# Mutating a minibinder against a Legionellales Fe2OG dioxygenase domain-containing protein

Target sequence: MINHQAPIIRKTDYIILKNVLRDEYCQILTNYAKFKAKAHPNIKKNIDPLDHVHREYGDPLMELLLEQLHPLMEQAVGHPLWPTLSFYYVYTKGNQLQKHKDRSSCEWVASLCIGADEDFKKTHKTWPLVLKVGEHSEEIALEYGDILLFKGHETEHWREQLSGDWFVSAIFGYVEQNGPFAFQKYDQRQTLGRPHIGMFWWAWGCLKQKIVR

Starting binder sequence: MIEITEKQAREIVKILKKLLKNSPASPEEEKEIVYLLKILFENGYGFSDDLEIEVEIKGKKYRRKLKR

The predicted pose of the binder on its target:
Amino acid sequence: MINHQAPIIRKTDYIILKNVLRDEYCQILTNYAKFKAKAHPNIKKNIDPLDHVHREYGDPLMELLLEQLHPLMEQAVGHPLWPTLSFYYVYTKGNQLQKHKDRSSCEWVASLCIGADEDFKKTHKTWPLVLKVGEHSEEIALEYGDILLFKGHETEHWREQLSGDWFVSAIFGYVEQNGPFAFQKYDQRQTLGRPHIGMFWWAWGCLKQKIVR
Amino acid sequence: MIEITEKQAREIVKILKKLLKNSPASPEEEKEIVYLLKILFENGYGFSDDLEIEVEIKGKKYRRKLKR
């Protein structure tokens, strides 16, 4: 009788996939992201709410991972999915992620923990993502190579200010093929690995019409 | 797709570690790094065989091993 008492635990609508990437490859991806950030220091594009955060939409390697993770995401969610988008981020001390909900291309979002500064190796605490679950908040600190999978469009989420020197992550978006956001397939790009079609396609289409005419 | 052995993958990792230390990177070096990483991931070398899924349902956590 006593063995049937369950502890009181908060409900959650998120999934953790542990040990998806090997540690050595997380180190390589960390160095890759830092390498890209040094090669492409575009402060204007990072002044926005993430304030001096290096981020890149549709990086060729991240788009490959978006595609290669797709079957695993379908297995985890239990529904057929379309991949939509990728971003990676290089955060530095004092950066934060303000409270928000994602756009509908992130009906499901996979947040991959790639690397953190030396303090993680000593404390085993990475920079938490906070999810609002019902009326409560859940702080989720991943280990390297773990994925947090959650409904980014309907779940408020944020990160408090980063106390460590740096943190590297990526996100991958997916939508249910038979759901209300199926039109967000490839984030409305013709294929994966291209820039966001909404901004570039509109501008490119306008220029083509003027030039041809 | 280029198929590679584990020995070849280790050699590619060594090359990547050297390339990633260089700064400033040229556009050609960036393309080479991406190309080598794509080969590794397309052959599955970046993914673990021992991954687990953890799901919380009605206050209980469930874990099981998955295979790629």

All structures and binding effects described here are computed predictions, not measurements.

## Trial 1: valine 34 to threonine, leucine 37 to lysine, leucine 66 to tyrosine

Q: How do these binder mutations compare with the starting design, our first reference?

A: Predicted affinity decreases sharply, and no reliable pose emerges. In the reference, Val34 and Leu37 of helix 2 lie against target Tyr32, with Leu37 also reaching Leu61, while loop residue Leu66 only grazes the target. Polar groups probably suit this hydrophobic patch poorly.

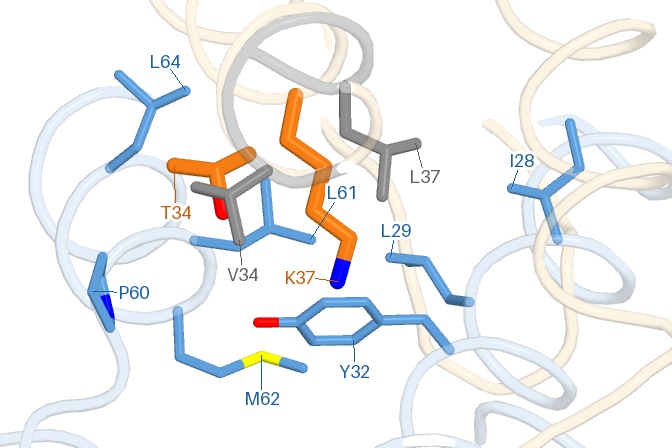
Leucine 37 to lysine and valine 34 to threonine, overlaid on the reference pose near target Tyr32 and Leu61, with old side chains gray, new ones orange and target residues blue. In every panel, a dashed line is a polar contact in that particular model; the text goes by what most predictions agree on, which may be fewer bonds.

## Trial 2: valine 13 to alanine, glycine 59 to aspartate

Q: What follows from trimming a helix 1 side chain and charging a loop?

A: Predicted binding is weaker. Val13 rests on target Tyr25 and Ile28, whereas alanine only brushes Glu24 and Ile28. Binder position 59 makes no lasting contact either way, so lost packing is the likelier cause.

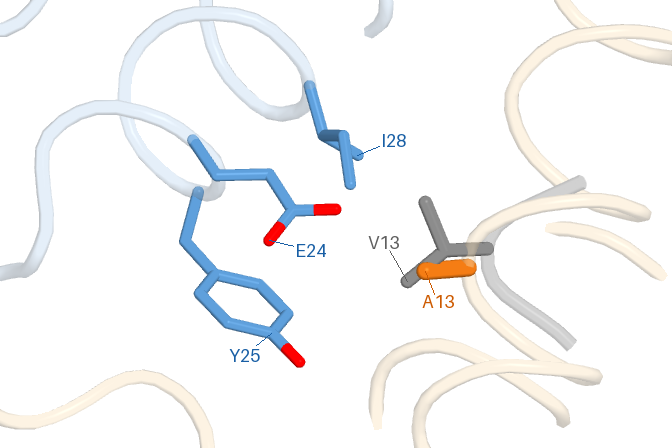
Valine 13 to alanine, beside target Glu24, Tyr25 and Ile28.

## Trial 3: phenylalanine 41 to methionine, glycine 59 to phenylalanine

Q: What if helix 2 loses a ring and a loop gains one?

A: Predicted affinity is far lower, and the binder cannot be placed with confidence. Phe41 normally sits among target Tyr25, Leu29 and Leu65. Flexible methionine may fill that space less well, although replacing Gly59 could also disturb the binder's fold.

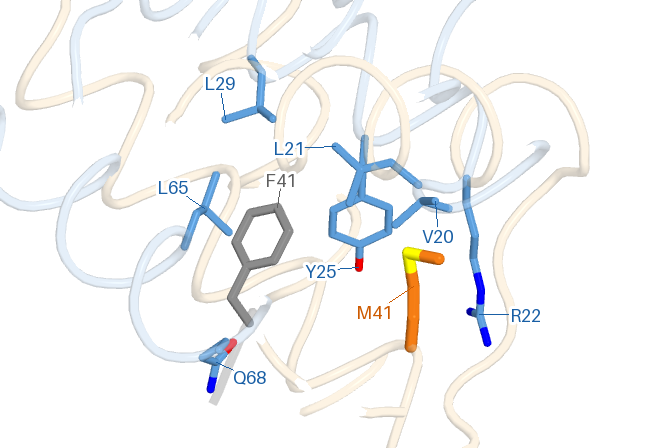
Phenylalanine 41 to methionine, overlaid on the reference pose among target Tyr25, Leu29 and Leu65.

## Trial 4: leucine 20 to tyrosine, leucine 37 to methionine, leucine 66 to histidine

Q: How does the binder fare with three leucines replaced?

A: Predicted affinity decreases. In helix 1, Tyr20 keeps leucine's contacts with target Asn31, Tyr32 and Phe35, and His66 adds a hydrogen bond to target Gln75. However, Met37 loses target Tyr32, and binder Lys17 loses its salt bridge to target Glu24. These losses may outweigh the gains.

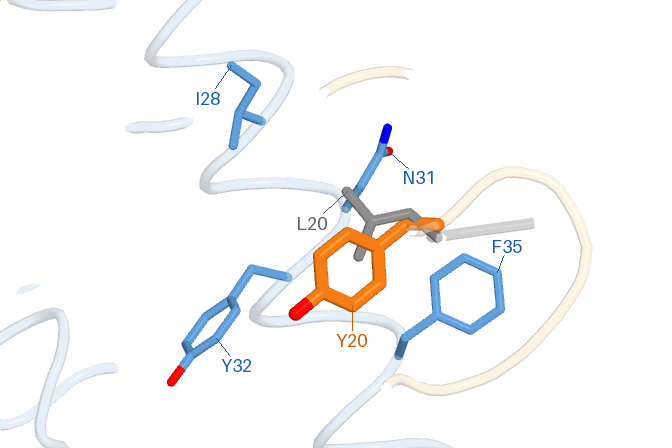
Leucine 20 to tyrosine, beside target Asn31, Tyr32 and Phe35.

## Trial 5: leucine 19 to tryptophan, leucine 51 to tyrosine

Q: What do larger aromatics do in helix 1 and a loop?

A: Predicted binding is essentially unchanged, so the reference stays. Trp19 gives up a marginal contact with target Phe35. Tyr51 keeps target Leu72 and trades packing on Val20 for a hydrogen bond to Gln75, apparently an even exchange.

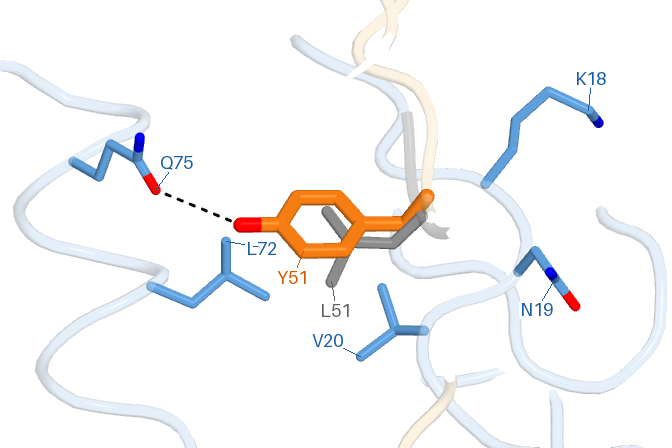
Leucine 51 to tyrosine, near target Val20, Leu72 and Gln75.

## Trial 6: tyrosine 45 to phenylalanine, isoleucine 53 to alanine, glycine 59 to aspartate

Q: What comes of changing strand 1 and two loops?

A: Predicted binding is much weaker, with no trustworthy pose. Tyr45 bonds to target Arg22 through backbone, which phenylalanine could plausibly preserve. Alanine, though, cannot cover target Ile15, Leu17 and Ala76 as Ile53 does, making it the leading suspect. Asp59 may also contribute.

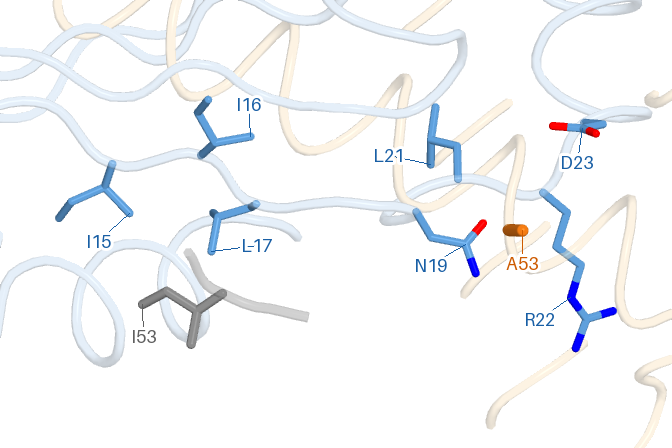
Isoleucine 53 to alanine, overlaid on the reference pose near target Ile15 and Leu17.

## Trial 7: glutamate 30 to aspartate, glycine 46 to leucine, phenylalanine 47 to glutamine

Q: How do mutations in helix 2 and the following loop play out?

A: Predicted affinity decreases steeply, and the pose is uncertain. Glu30 forms a salt bridge with target Lys36 and a hydrogen bond with His40, which shorter aspartate may miss. Gly46 pairs with the backbone of target Arg22, perhaps in a conformation leucine disfavors. Glutamine removes the Phe47 ring from target Leu21 and Gln68. Any of these could matter.

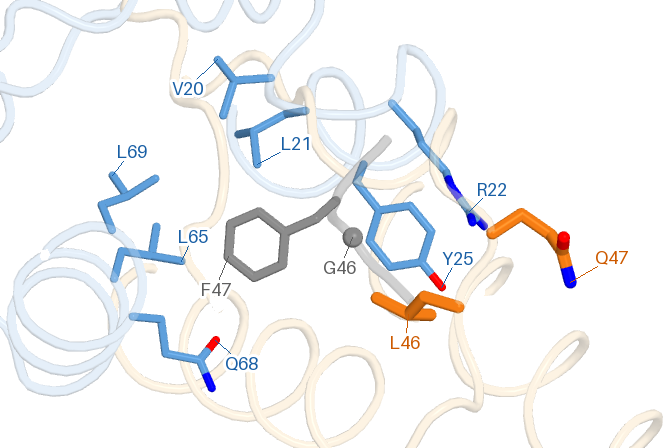
Phenylalanine 47 to glutamine and glycine 46 to leucine, overlaid on the reference pose near target Leu21, Arg22 and Gln68.

## Trial 8: leucine 19 to phenylalanine, phenylalanine 41 to leucine

Q: What happens when helices 1 and 2 exchange these residues?

A: The result is far lower predicted affinity. Leu41 touches target Tyr25, Leu64, Leu65 and Gln68, but loses Leu29 and the backbone hydrogen bond to Gln68. Phe19 has no stable contact, like the tolerated Trp19, so suspicion again falls on losing the ring at binder position 41.

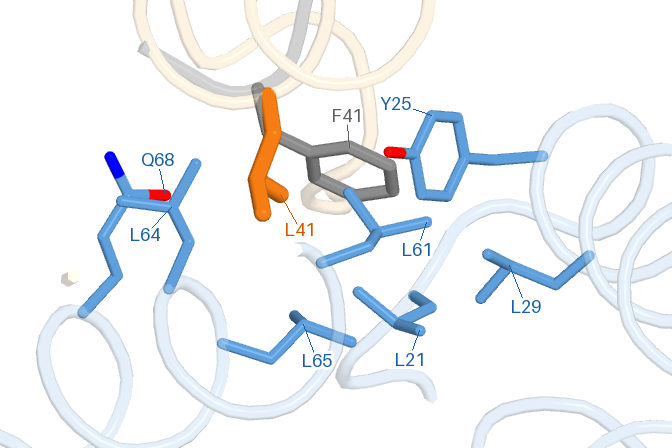
Phenylalanine 41 to leucine, among target Tyr25, Leu29, Leu64 and Leu65.

## Trial 9: alanine 25 to proline, glutamate 56 to proline

Q: What do prolines do in a loop and in strand 1?

A: Predicted affinity increases, and this design becomes the reference. Pro25 retains alanine's contact with target Phe35. Glu56 lies near the like-charged target Glu138, whereas Pro56 packs against Tyr14 and makes a backbone hydrogen bond to Thr12. Reduced repulsion and a stiffer backbone may both help.

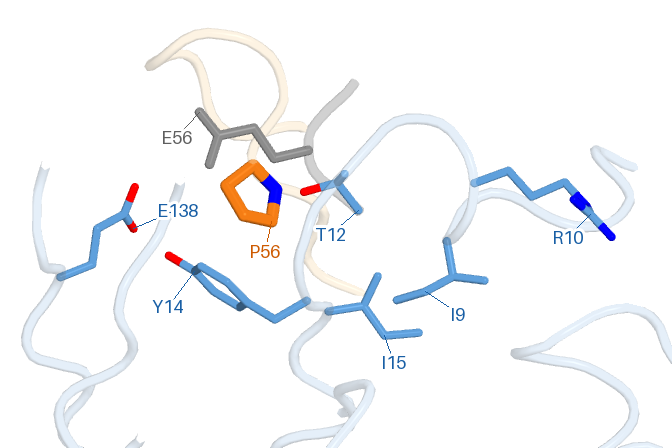
Glutamate 56 to proline, near target Thr12, Tyr14 and Glu138.

## Trial 10: valine 13 to alanine, glutamate 52 to isoleucine, proline 56 to glutamate

Q: How does this set, including one reversal, compare?

A: It gives weaker predicted binding. Ala13 again makes only glancing contact, while Ile52 preserves strand 1's backbone bond to target Lys18. Glu56 hydrogen-bonds to target Tyr14 but loses Thr12 and brings negative charge back near Glu138. Binder positions 13 and 56 are both plausible causes.

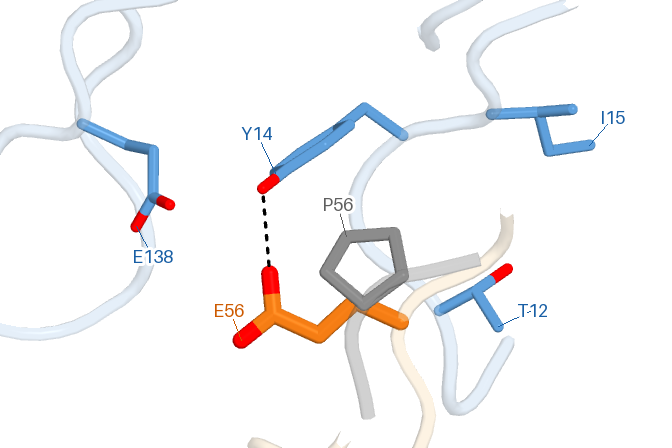
Proline 56 to glutamate, near target Thr12, Tyr14 and Glu138.

## Trial 11: leucine 16 to lysine, leucine 40 to phenylalanine, isoleucine 57 to valine

Q: What follows from mutating both helices and strand 1?

A: Predicted affinity is much lower. Lys16 still meets target Ile28, but brings charge to a hydrophobic neighbor. Phe40 loses leucine's hold on target Tyr25, Val57 loses a faint contact with target Lys11, and binder Lys17's salt bridge disappears. Poorer packing along the target helix seems likely.

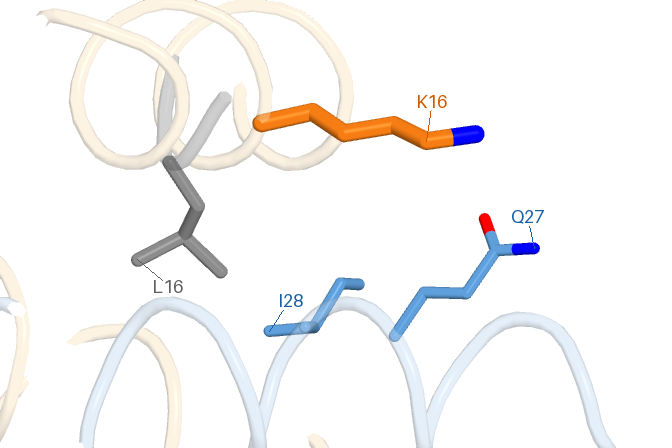
Leucine 16 to lysine, with the reference overlaid on the new pose beside target Gln27 and Ile28.

## Trial 12: lysine 38 to glutamine, leucine 51 to glycine, isoleucine 57 to valine

Q: What is the effect of three shorter side chains?

A: Predicted binding is far weaker, and no dependable pose is found. In the reference, Lys38 of helix 2 leans on target Leu64, and Leu51 covers target Leu72. Glycine removes that cover and may loosen the loop, though the other mutations cannot be excluded.

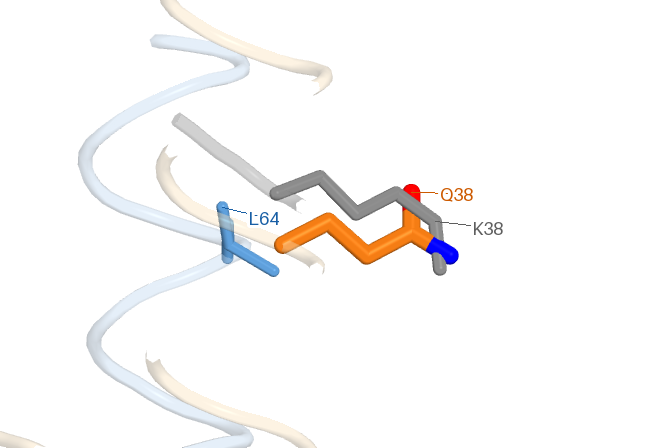
Lysine 38 to glutamine, overlaid on the reference pose beside target Leu64.

## Trial 13: leucine 37 to tyrosine, lysine 38 to methionine, leucine 51 to tyrosine

Q: How do two tyrosines and a methionine fare?

A: Predicted affinity decreases greatly, leaving the pose in doubt. Tyr51 is tolerated in trial 5, which points toward helix 2. Leu37 now sits against target Ile28 and Leu61, where tyrosine may be too bulky. The effect of Met38 beside target Leu64 cannot be separated.

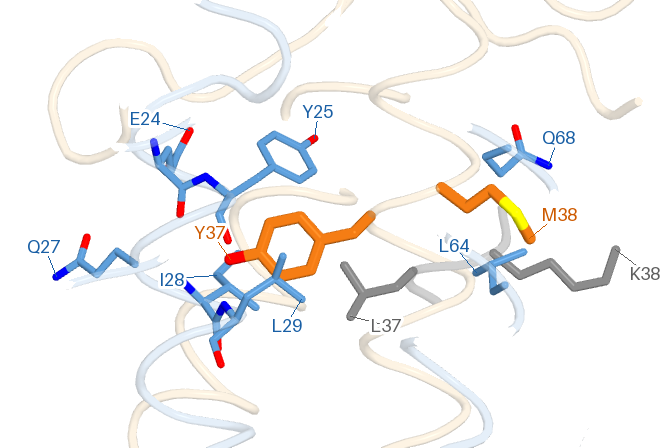
Leucine 37 to tyrosine and lysine 38 to methionine, overlaid on the reference pose near target Ile28 and Leu64.

## Trial 14: serine 23 to aspartate, serine 26 to threonine, lysine 38 to isoleucine

Q: What happens when helix 2 and the preceding loop change together?

A: Predicted binding is stronger, making this the reference. The pose shifts, and Ile38 keeps target Leu64 while adding Pro195, a nonpolar pair that plausibly suits its branched side chain. Asp23 and Thr26 only skim target Lys38 and Phe35, respectively, while binder Pro25 gains contact with that lysine. No single mutation can take the credit.

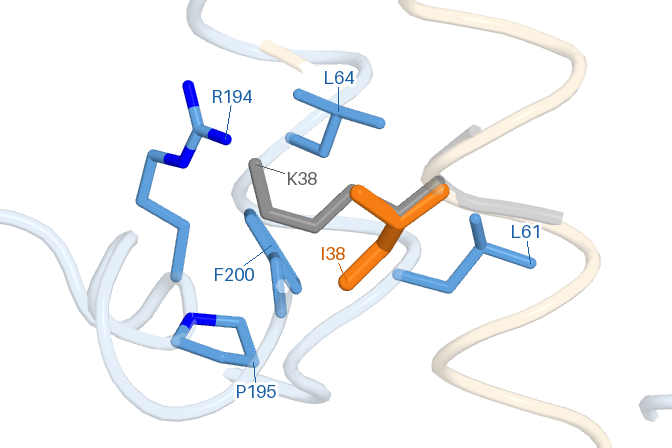
Lysine 38 to isoleucine, with the reference overlaid on the new pose near target Leu64 and Pro195.

## Trial 15: glutamate 42 to glutamine, glutamate 52 to isoleucine

Q: What does removing two negative charges do?

A: Predicted affinity hardly changes, and the reference stands. In helix 2, Gln42 loses the salt bridge to target Arg194 but keeps Leu64 and adds Phe200, perhaps compensating. Ile52 again retains its bond to target Lys18, which involves only backbone atoms.

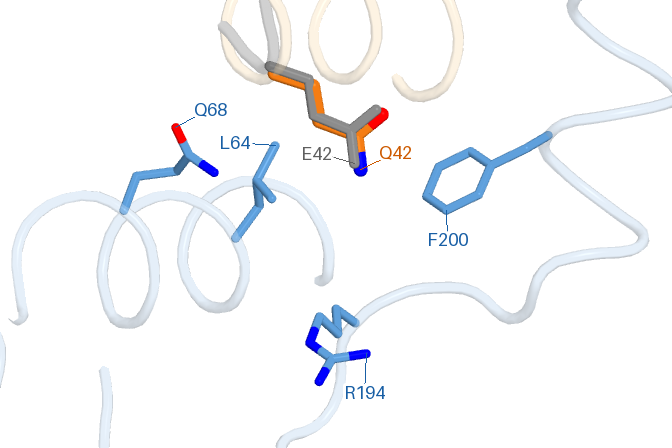
Glutamate 42 to glutamine, near target Leu64, Arg194 and Phe200.

## What this target wants from a binder

The best design comes from trial 14. It carries Asp23, Pro25, Thr26, Ile38 and Pro56, with a confidently modelled interface and higher predicted affinity than the start.

Final sequence: MIEITEKQAREIVKILKKLLKNDPPTPEEEKEIVYLLIILFENGYGFSDDLEIEVPIKGKKYRRKLKR

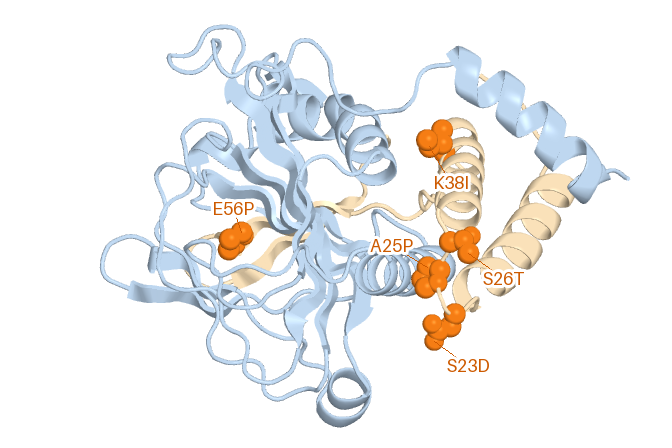
The final complex, with the target pale blue, the binder pale orange and mutated side chains as orange spheres.

The predictions favor hydrophobic side chains against the target's helices: binder Val13 on Ile28, Leu37 on Tyr32 and Leu61, Leu40 on Tyr25, Phe41 among Tyr25, Leu29 and Leu65, and Ile38 on Leu64 and Pro195. Binder Lys17 and Glu30 add salt bridges to target Glu24 and Lys36.

They also favor keeping the backbone pairing of binder Gly46, Ser48, Glu52 and Glu54 with target residues 16 to 22, supported by nonpolar Phe47, Leu51 and Ile53, and prolines at positions 25 and 56. Binder positions 19, 42 and 52 appear more forgiving.

Although every trial combines mutations, the predictions argue against shrinking binder residues 13, 51 or 53, replacing Leu37 or Phe41, and placing negative charge near target Glu138.